Single substitutions in a nanobody directed at a nuclease A inhibitor family protein

The target is a nuclease A inhibitor family protein from Xanthocytophaga, possibly a single domain of it.

Target sequence: MNTGENSENSLKQVLLQAAEDLYYPSESDEPFAYFEWDFNGTKPLNEIDVKRFAQQTRQTPVEIQSVDDFFKRVTEVKEWYHEEEIKLVDKFKILKEKIISNLSNVQVYKLGRKEIEAYIVGKTPTGKWAGLSTKLTET

Starting nanobody, numbered sequentially along the chain: QVQLVESGGGLVQAGGSLRLSCAASGFIRSTAPMAWYRQAPGKEREWVAAISGREGSTKYADSVKGRFTISRDNAKNTVYLQMNSLKPEDTAVYYCYVDNYADYWGQGTQVTVSA

Predicted complex (target, then binder):
């Protein structure tokens, strides 16, 4: 019987399937990518660790955002939305649900200015830090 | 940076027509839905008309249905609002809106309908 490696492969597949054909919007549209960091999950994750794994300098600005706030706009429905807009909202709701149900202690780390790397990171069931990343343009 | 510029507003007599234009510049995803809103003095901004991003389906507020038509020219990144049979109650500042999962608003254009 396989162990934690199969759980991590299943996590990757669940998250990537939920993010399939989704692009997180900003002043650019960017897809999601899976990541996993080789970091002791029993220790708290801090901004310095995130920057190191993201291969950023210590001077890189960082903003921490809740997963609820990060997904708020993409999961809102306006009164005049047609079916195509509602279907996209539903896909983002499912993605958010899969993230929250498969990872614990989820936070979004936004690194940089103008060209931002966003890491939606949480603890896996096996105690590693993993999640989805995307890129934003905010000028 | 996304910028929206409305034009075509003005003063018109009741029963008349105006055509508003909104030119968009900067990055807007090709499937972004677009809308027109309006705000009369002392009132909250209200939705008027919308056009879906991909399929081009249209919706209208009840107060303008049958009189207003939203359309767009994707090649020019421009959305239009044809306003016919105008009433004094249509007097407002009209705003172009683009839903790129961030709220992008134009500066507004004044429409004044005299009795």
């Amino acid at each position: 019987m396989n162990t934690g490696e199969n759980s991590e492969n299943s996590l990757k597949q669940v998250l990537l399937q939920a993010a399939e054909d989704l692009y997180y919007p900003s002043e650019s549209d960017e897809p999601f990518a899976y990541f996993e960091w080789d970091f002791n999950g029993t220790k708290p994750l801090n901004e310095i660790d995130v920057k190191r794994f993201a291969q950023q300098t210590r001077q890189t600005p960082v903003e921490i955002q809740s997963v609820d706030d990060f997904f708020k706009r993409v999961t809102e429905v306006k009164e005049w939305y047609h079916e195509e807009e509602i279907k996209l909202v539903d896909k983002f709701k499912i993605l958010k649900e899969k993230i929250i149900s498969n990872l614990s202690n989820v936070q979004v780390y936004k690194l940089g200015r103008k060209e931002i790397e966003a890491y939606i990171v949480g603890k896996t069931p096996t105690g590693k830090w993993a999640g989805l990343s995307t890129k934003l343009t905010e000028t | 940076q996304v910028q929206l510029v409305e034009s075509g507003g003005g003063l018109v007599q009741a029963g008349g027509s105006l055509r508003l234009s909104c030119a968009a510049s900067g990055f807007i995803r090709s499937t972004a839905p677009m809308a027109w809103y309006r705000q009369a003095p002392g009132k909250e901004r209200e939705w008027v008309a919308a056009i879906s991003g991909r399929e081009g389906s249209t919706k209208y507020a009840d107060s303008v249905k049958g009189r207003f038509t939203i359309s767009r020219d994707n090649a020019k990144n421009t959305v239009y609002l044809q306003m016919n049979s105008l009433k004094p109650e249509d007097t407002a500042v009209y705003y172009c809106y683009v839903d790129n999962y961030a709220d992008y608003w134009g500066q507004g254009t004044q429409v004044t309908v005299s009795a």

The structures and effects on binding described here all come from computation rather than experiment.

The first mutant carries Lys59His in CDR2 of the binder. Lys59 packs against target Trp80 and His82 and hydrogen-bonds to the backbone of target Tyr81. The substitution seems highly unfavorable to predicted binding, and the starting design remains the baseline. No reliable pose emerges, but the shorter, stiffer histidine probably cannot match the reach of lysine.

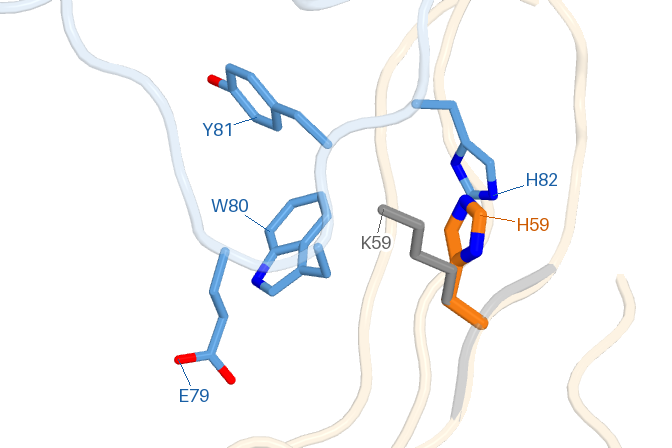
Lys59His, laid onto the earlier pose near target Trp80, Tyr81 and His82, with the old side chain gray, the new one orange and target residues blue. Throughout, dashed lines are the polar contacts of just the one model drawn; the text goes by what most predictions agree on, which may be fewer bonds.

The next substitution, Gly53Leu, replaces a CDR2 residue whose backbone hydrogen-bonds to target Glu85. Introducing it sharply decreases predicted affinity, and it is discarded. The mutant cannot be placed with confidence, although a hydrophobic side chain would plausibly be ill suited to the acidic surface of target Glu84 and Glu85.

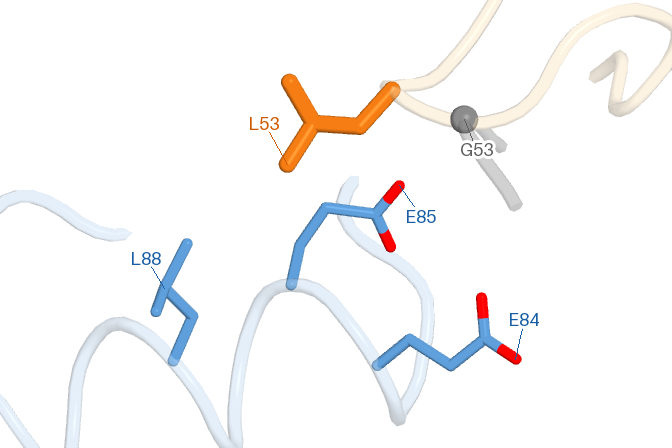
Gly53Leu with target Glu84, Glu85 and Leu88.

In CDR3, Tyr97Trp alters a residue that hydrogen-bonds to target Arg73 and packs against target Lys78 and Trp80. In sum, the prediction is a setback, and tyrosine stays. The pose is again uncertain; the larger indole lacks a hydroxyl and may not fit between these partners.

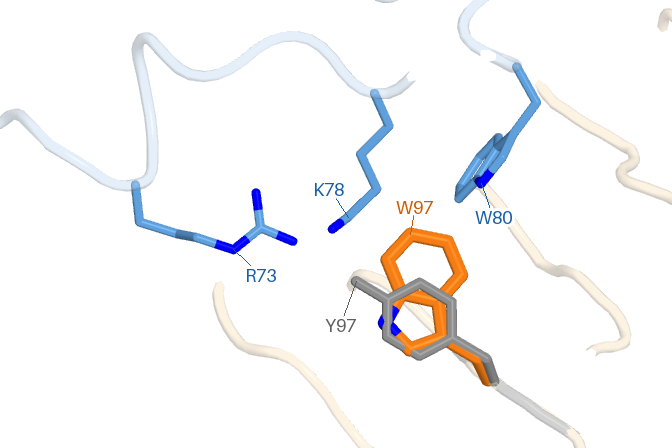
Tyr97Trp, laid onto the earlier pose, with target Arg73, Lys78 and Trp80.

Asp103Val, also in CDR3, replaces an aspartate that forms a salt bridge with target Arg73. Predicted binding moves downward, so the baseline stands. Valine only grazes the arginine, and binder Ser52 loses its hydrogen bond to target Glu84. New contacts with target residues 25 to 27 apparently do not make up for the missing charge pair.

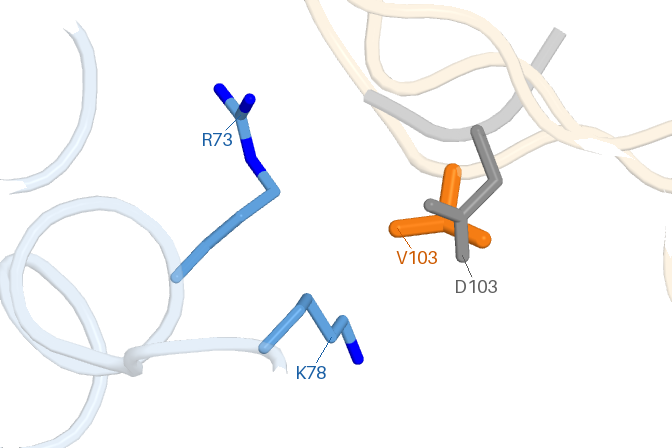
Asp103Val with target Arg73 and Lys78.

Pro33Leu changes a CDR1 residue that rests against target Trp80 and Glu85. The result is a worse predicted binder, which is set aside. Leucine retains only the Trp80 contact, and binder Ala35 no longer reaches that tryptophan. The longer side chain may disturb the close fit around the indole.

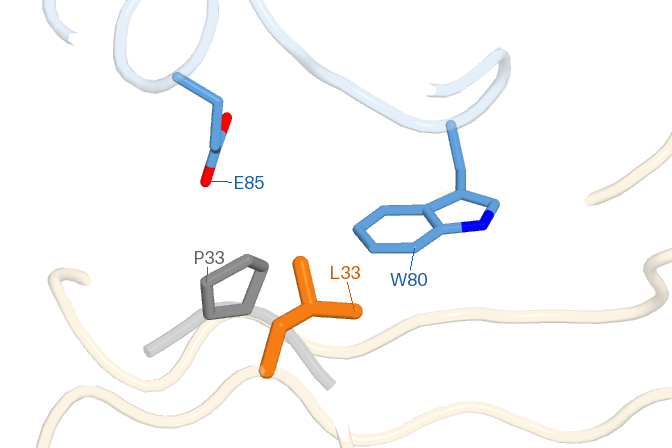
Pro33Leu with target Trp80 and Glu85.

Tyr101Val replaces a CDR3 ring that lies against target Pro25, Val74 and Leu88. It appears favorable to binding in the model, and this mutant becomes the baseline. Valine packs against target Pro25 and Ser26, while its backbone hydrogen-bonds to target Arg73. Binder Trp47 and Lys59 also gain hydrogen bonds to target Glu79, though binder Tyr97 loses its bond to Arg73. A compact hydrophobic group probably lets the loop settle more closely.

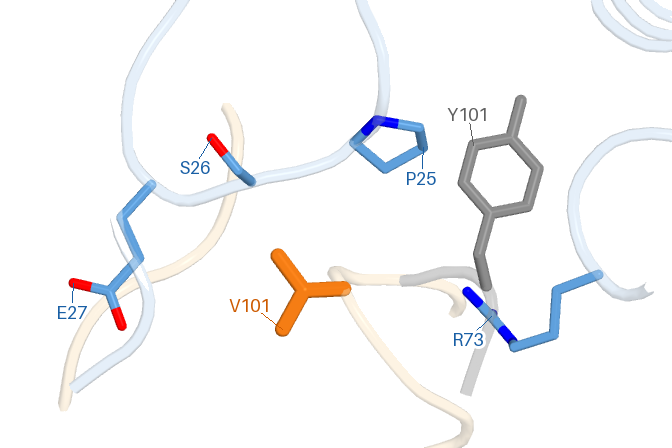
Tyr101Val, with the old binder laid onto the new pose, beside target Pro25, Ser26, Glu27 and Arg73.

Pro33Lys returns to the proline that touches target Trp80 and Glu85. Introducing lysine greatly lowers the computed affinity, and proline is retained. Lysine touches both residues but forms no salt bridge with the glutamate. As with leucine, binder Ala35 loses contact with Trp80, which suggests crowding once more.

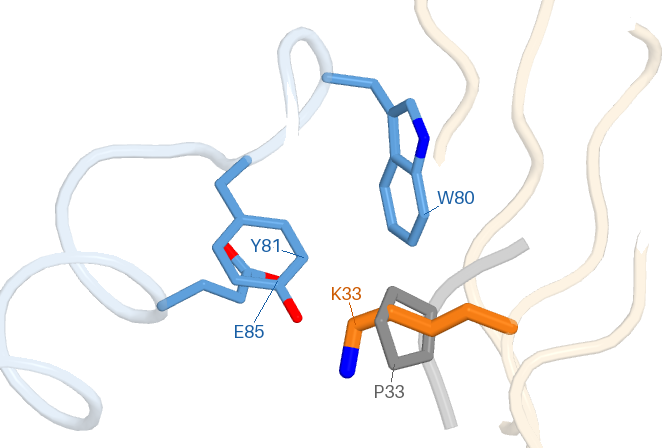
Pro33Lys with target Trp80, Tyr81 and Glu85.

Gly53Gln revisits the glycine whose backbone bonds to target Glu85. The predicted outcome is an improvement, and the substitution is carried forward. Glutamine preserves that bond, adds a side-chain hydrogen bond to Glu85 and packs against target Glu84, while CDR1 gains contacts with target Pro25 and Ser28. Taken with the leucine mutant, this suggests that there is room for a side chain, provided it can hydrogen-bond with the acidic surface.

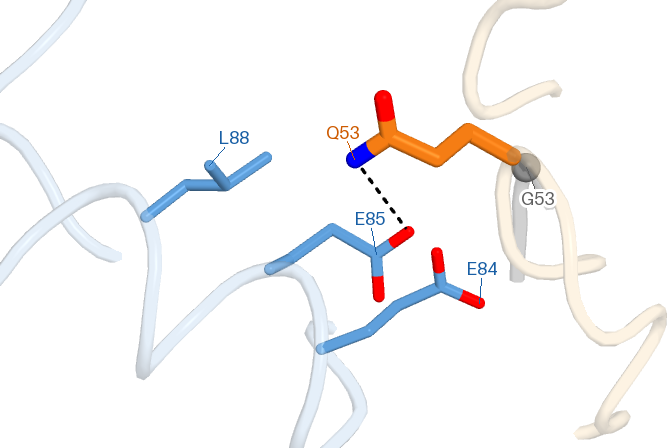
Gly53Gln with target Glu84, Glu85 and Leu88.

Pro33Phe places an aromatic ring where proline meets target Trp80 and Glu85. Modelled binding falls steeply, and the baseline is unchanged. Both contacts survive and others appear, but binder Val2, Ile28 and Arg29 lose contacts with target Glu27, Ser28 and Pro25, respectively. Since three chemically different replacements all fare worse, the small size or backbone rigidity of proline is probably what matters.

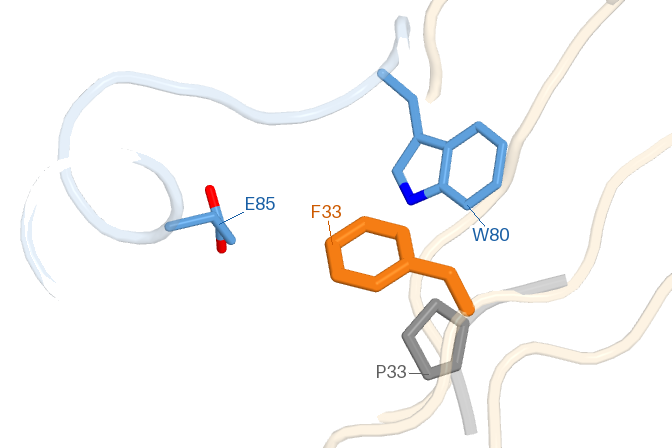
Pro33Phe, with the old binder laid onto the new pose, beside target Trp80 and Glu85.

Val101Tyr restores the original residue in the present baseline, where valine packs against target Tyr24, Pro25, Ser26 and Arg73 and makes backbone hydrogen bonds to Pro25 and Arg73. The reversion gives a worse predicted binder and is not kept. Tyrosine reaches target Glu27 but gives up the Tyr24 contact and the bond to Pro25, and binder Arg29 loses its bonds to Pro25 and Glu27. The ring seems too bulky for close backbone pairing.

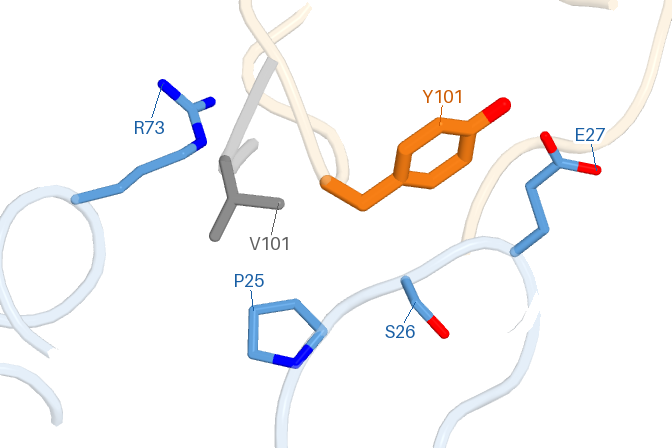
Val101Tyr, with the old binder laid onto the new pose, beside target Pro25, Ser26, Glu27 and Arg73.

Asn100Gly removes a CDR3 side chain that packs against target Ser26 and hydrogen-bonds to its backbone; the residue's own backbone bonds to target Arg73. The change appears to favor predicted binding and joins the baseline. Glycine keeps only the Arg73 bond, and binder Arg29 loses contacts with target Glu27 and Asp29. The contacts do not explain the gain, although glycine may ease a strained turn.

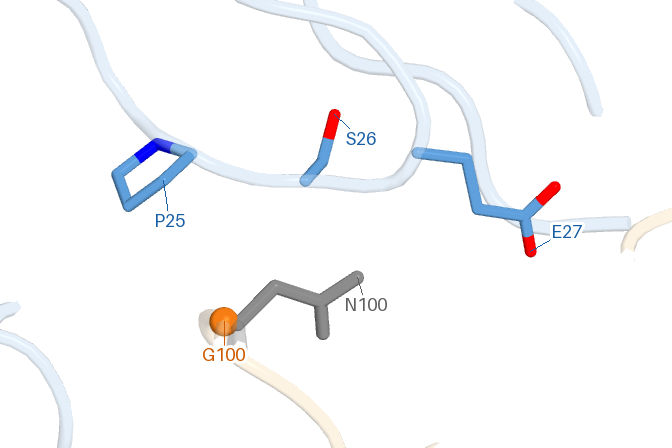
Asn100Gly with target Pro25, Ser26 and Glu27.

Phe27Tyr adds a hydroxyl to a CDR1 ring that packs against target Glu27. Introducing it is predicted to weaken affinity considerably, so phenylalanine stays. Tyrosine leaves the glutamate and only brushes target Ser26, while binder Val2 and Arg29 lose contacts with the same target loop. The hydroxyl may be hard to accommodate without displacing CDR1.

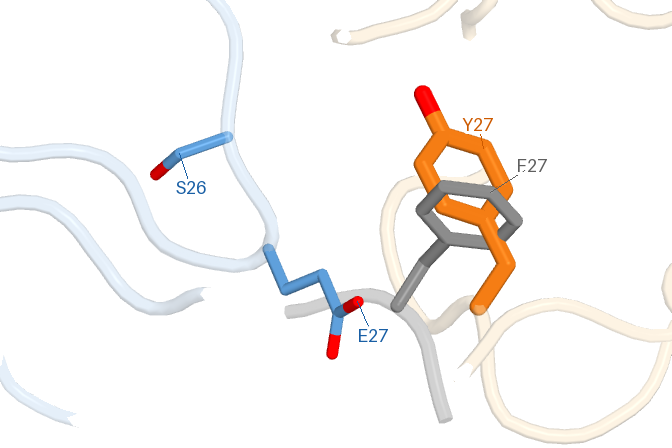
Phe27Tyr with target Ser26 and Glu27.

Tyr97Gly deletes the side chain that, in this baseline, bonds to target Arg73 and packs against target Lys78 and Trp80. The computed result is a severe setback, and the mutant is dropped. No dependable pose is found. Glycine presumably leaves a cavity, and together with the tryptophan mutant it points to a site matched to the size and hydroxyl of tyrosine.

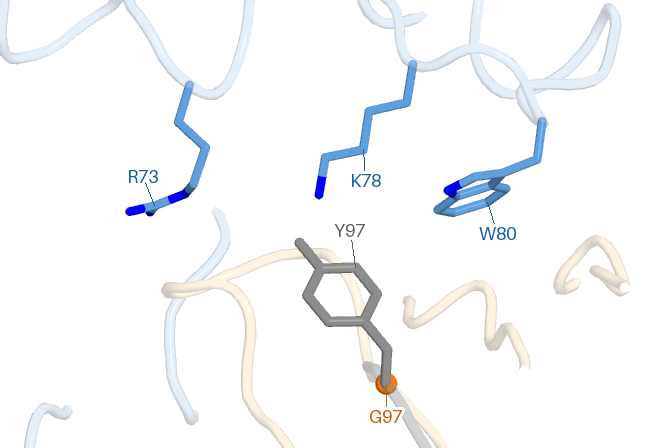
Tyr97Gly with target Arg73, Lys78 and Trp80.

Val101Tyr is next examined alongside Gly100. Here valine contacts target Tyr24, Pro25 and Ser26, with backbone bonds to Pro25 and target Arg73. The direction of predicted binding is downward, and valine is retained. Tyrosine picks up target Glu138 but again forfeits the Tyr24 contact and the Pro25 bond, so the neighboring glycine does not seem to make room for it.

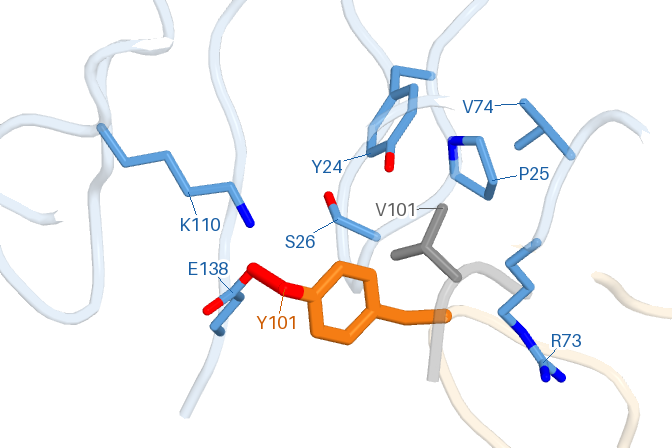
Val101Tyr in the Gly100 background, with target Tyr24, Pro25, Ser26, Arg73 and Glu138.

Ala102Leu enlarges a CDR3 residue that has only marginal contact with target Arg73. The model shows essentially no change in binding, and alanine is kept. Leucine packs against target Glu138, but a hydrocarbon beside a charged group probably contributes little.

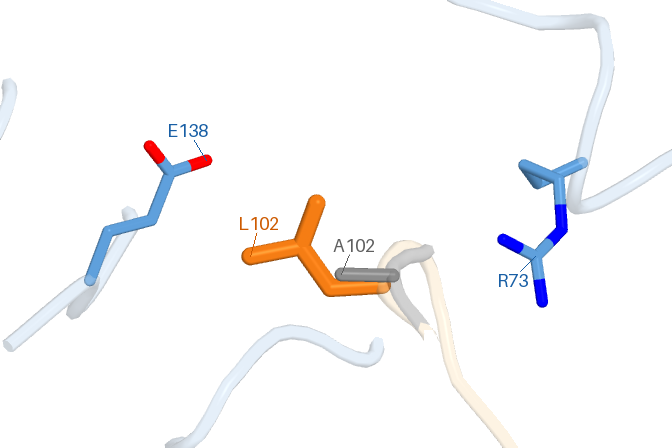
Ala102Leu with target Arg73 and Glu138.

Val101Ser puts a small polar residue in place of the valine that packs against target Tyr24, Pro25 and Ser26. It seems unfavorable to predicted binding and is not adopted. Serine keeps the Ser26 contact and the backbone bond to target Arg73, but loses Tyr24 and Pro25 altogether. Smallness alone is apparently insufficient, and the site seems to need some hydrophobic bulk.

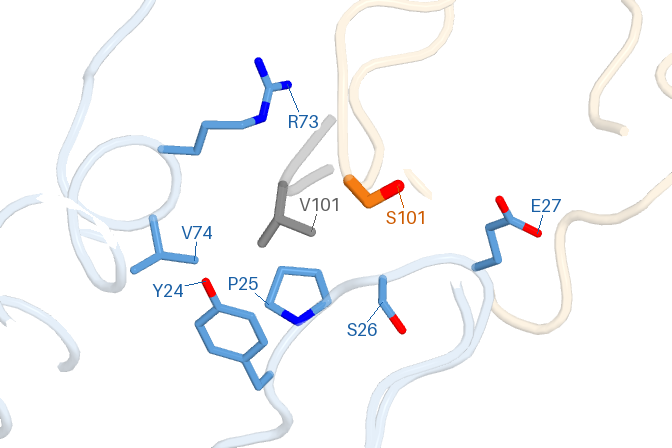
Val101Ser with target Tyr24, Pro25, Ser26 and Arg73.

Gly56Val alters a CDR2 residue that scarcely contacts target Glu84. Introducing it leaves predicted affinity about the same, and the baseline keeps glycine. Valine makes no persistent contact with the target, although binder Ser52 stops packing against Glu84. The position probably lies outside the working interface.

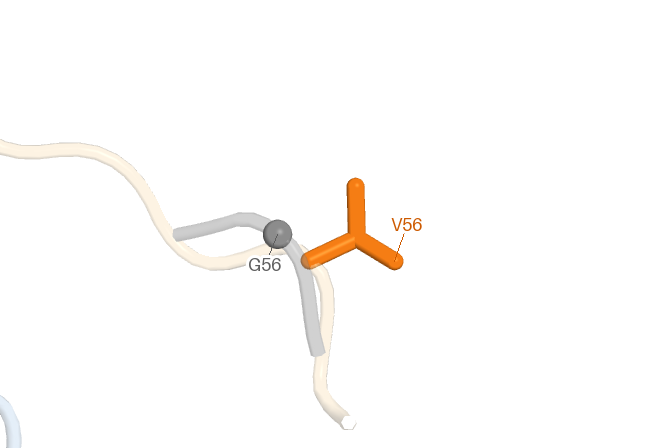
Gly56Val, with no target residue near enough to be drawn.

Ile28Thr replaces a CDR1 residue that packs against target Ser28 and forms a backbone-to-backbone hydrogen bond with target Glu27. The prediction is an improvement, and the mutant becomes the baseline. Threonine keeps the bond and loses the packing, so the contacts offer no clear explanation. A smaller, polar branched residue may simply suit this polar loop better.

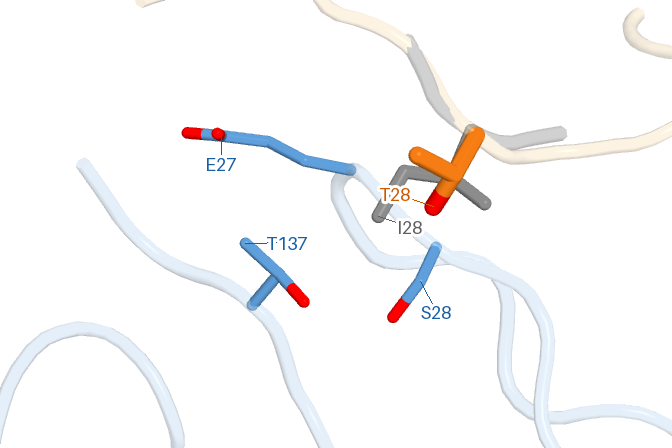
Ile28Thr with target Glu27, Ser28 and Thr137.

The best design therefore combines Ile28Thr, Gly53Gln, Asn100Gly and Tyr101Val. It is predicted to bind far better than the starting nanobody, and its interface is modelled with confidence.

Final sequence: QVQLVESGGGLVQAGGSLRLSCAASGFTRSTAPMAWYRQAPGKEREWVAAISQREGSTKYADSVKGRFTISRDNAKNTVYLQMNSLKPEDTAVYYCYVDGVADYWGQGTQVTVSA

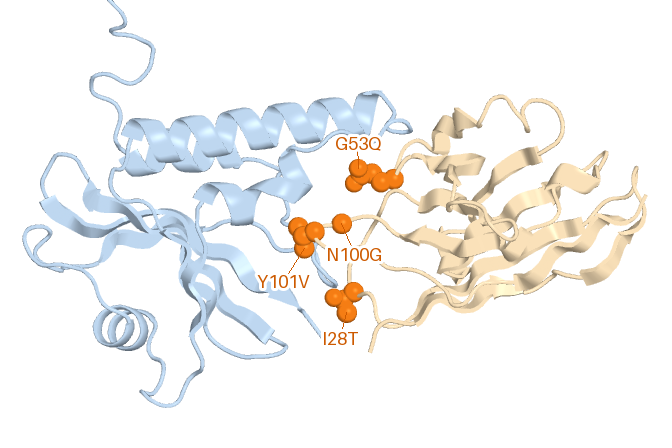
The final complex, with the target pale blue, the binder pale orange and side chains that differ from the start shown as orange spheres.

The predictions favor a binder that closely surrounds target Trp80, here with Pro33, Ala35, Tyr37, Trp47, Ala50, Lys59, Tyr97 and Asp99. Among those varied, position 33 prefers compact proline, position 59 a long lysine that reaches the target backbone, and position 97 tyrosine. Target Arg73 is met by binder Asp99 and Asp103, and the acidic charge at 103 appears worth preserving. Target Glu84 and Glu85 favor a polar hydrogen-bonding partner such as glutamine at binder position 53.

Along the target loop from Tyr24 to Asp29, the predictions favor close backbone pairing, with binder Arg29 lying along it, phenylalanine at 27, threonine at 28, glycine at 100 and a compact hydrophobic valine at 101. Binder positions 56 and 102 tolerate the replacements tried, without benefit. The changes they disfavor are larger residues at 33, leucine at 53, histidine at 59, tryptophan or glycine at 97, valine at 103, tyrosine at 27, and either tyrosine or serine at 101.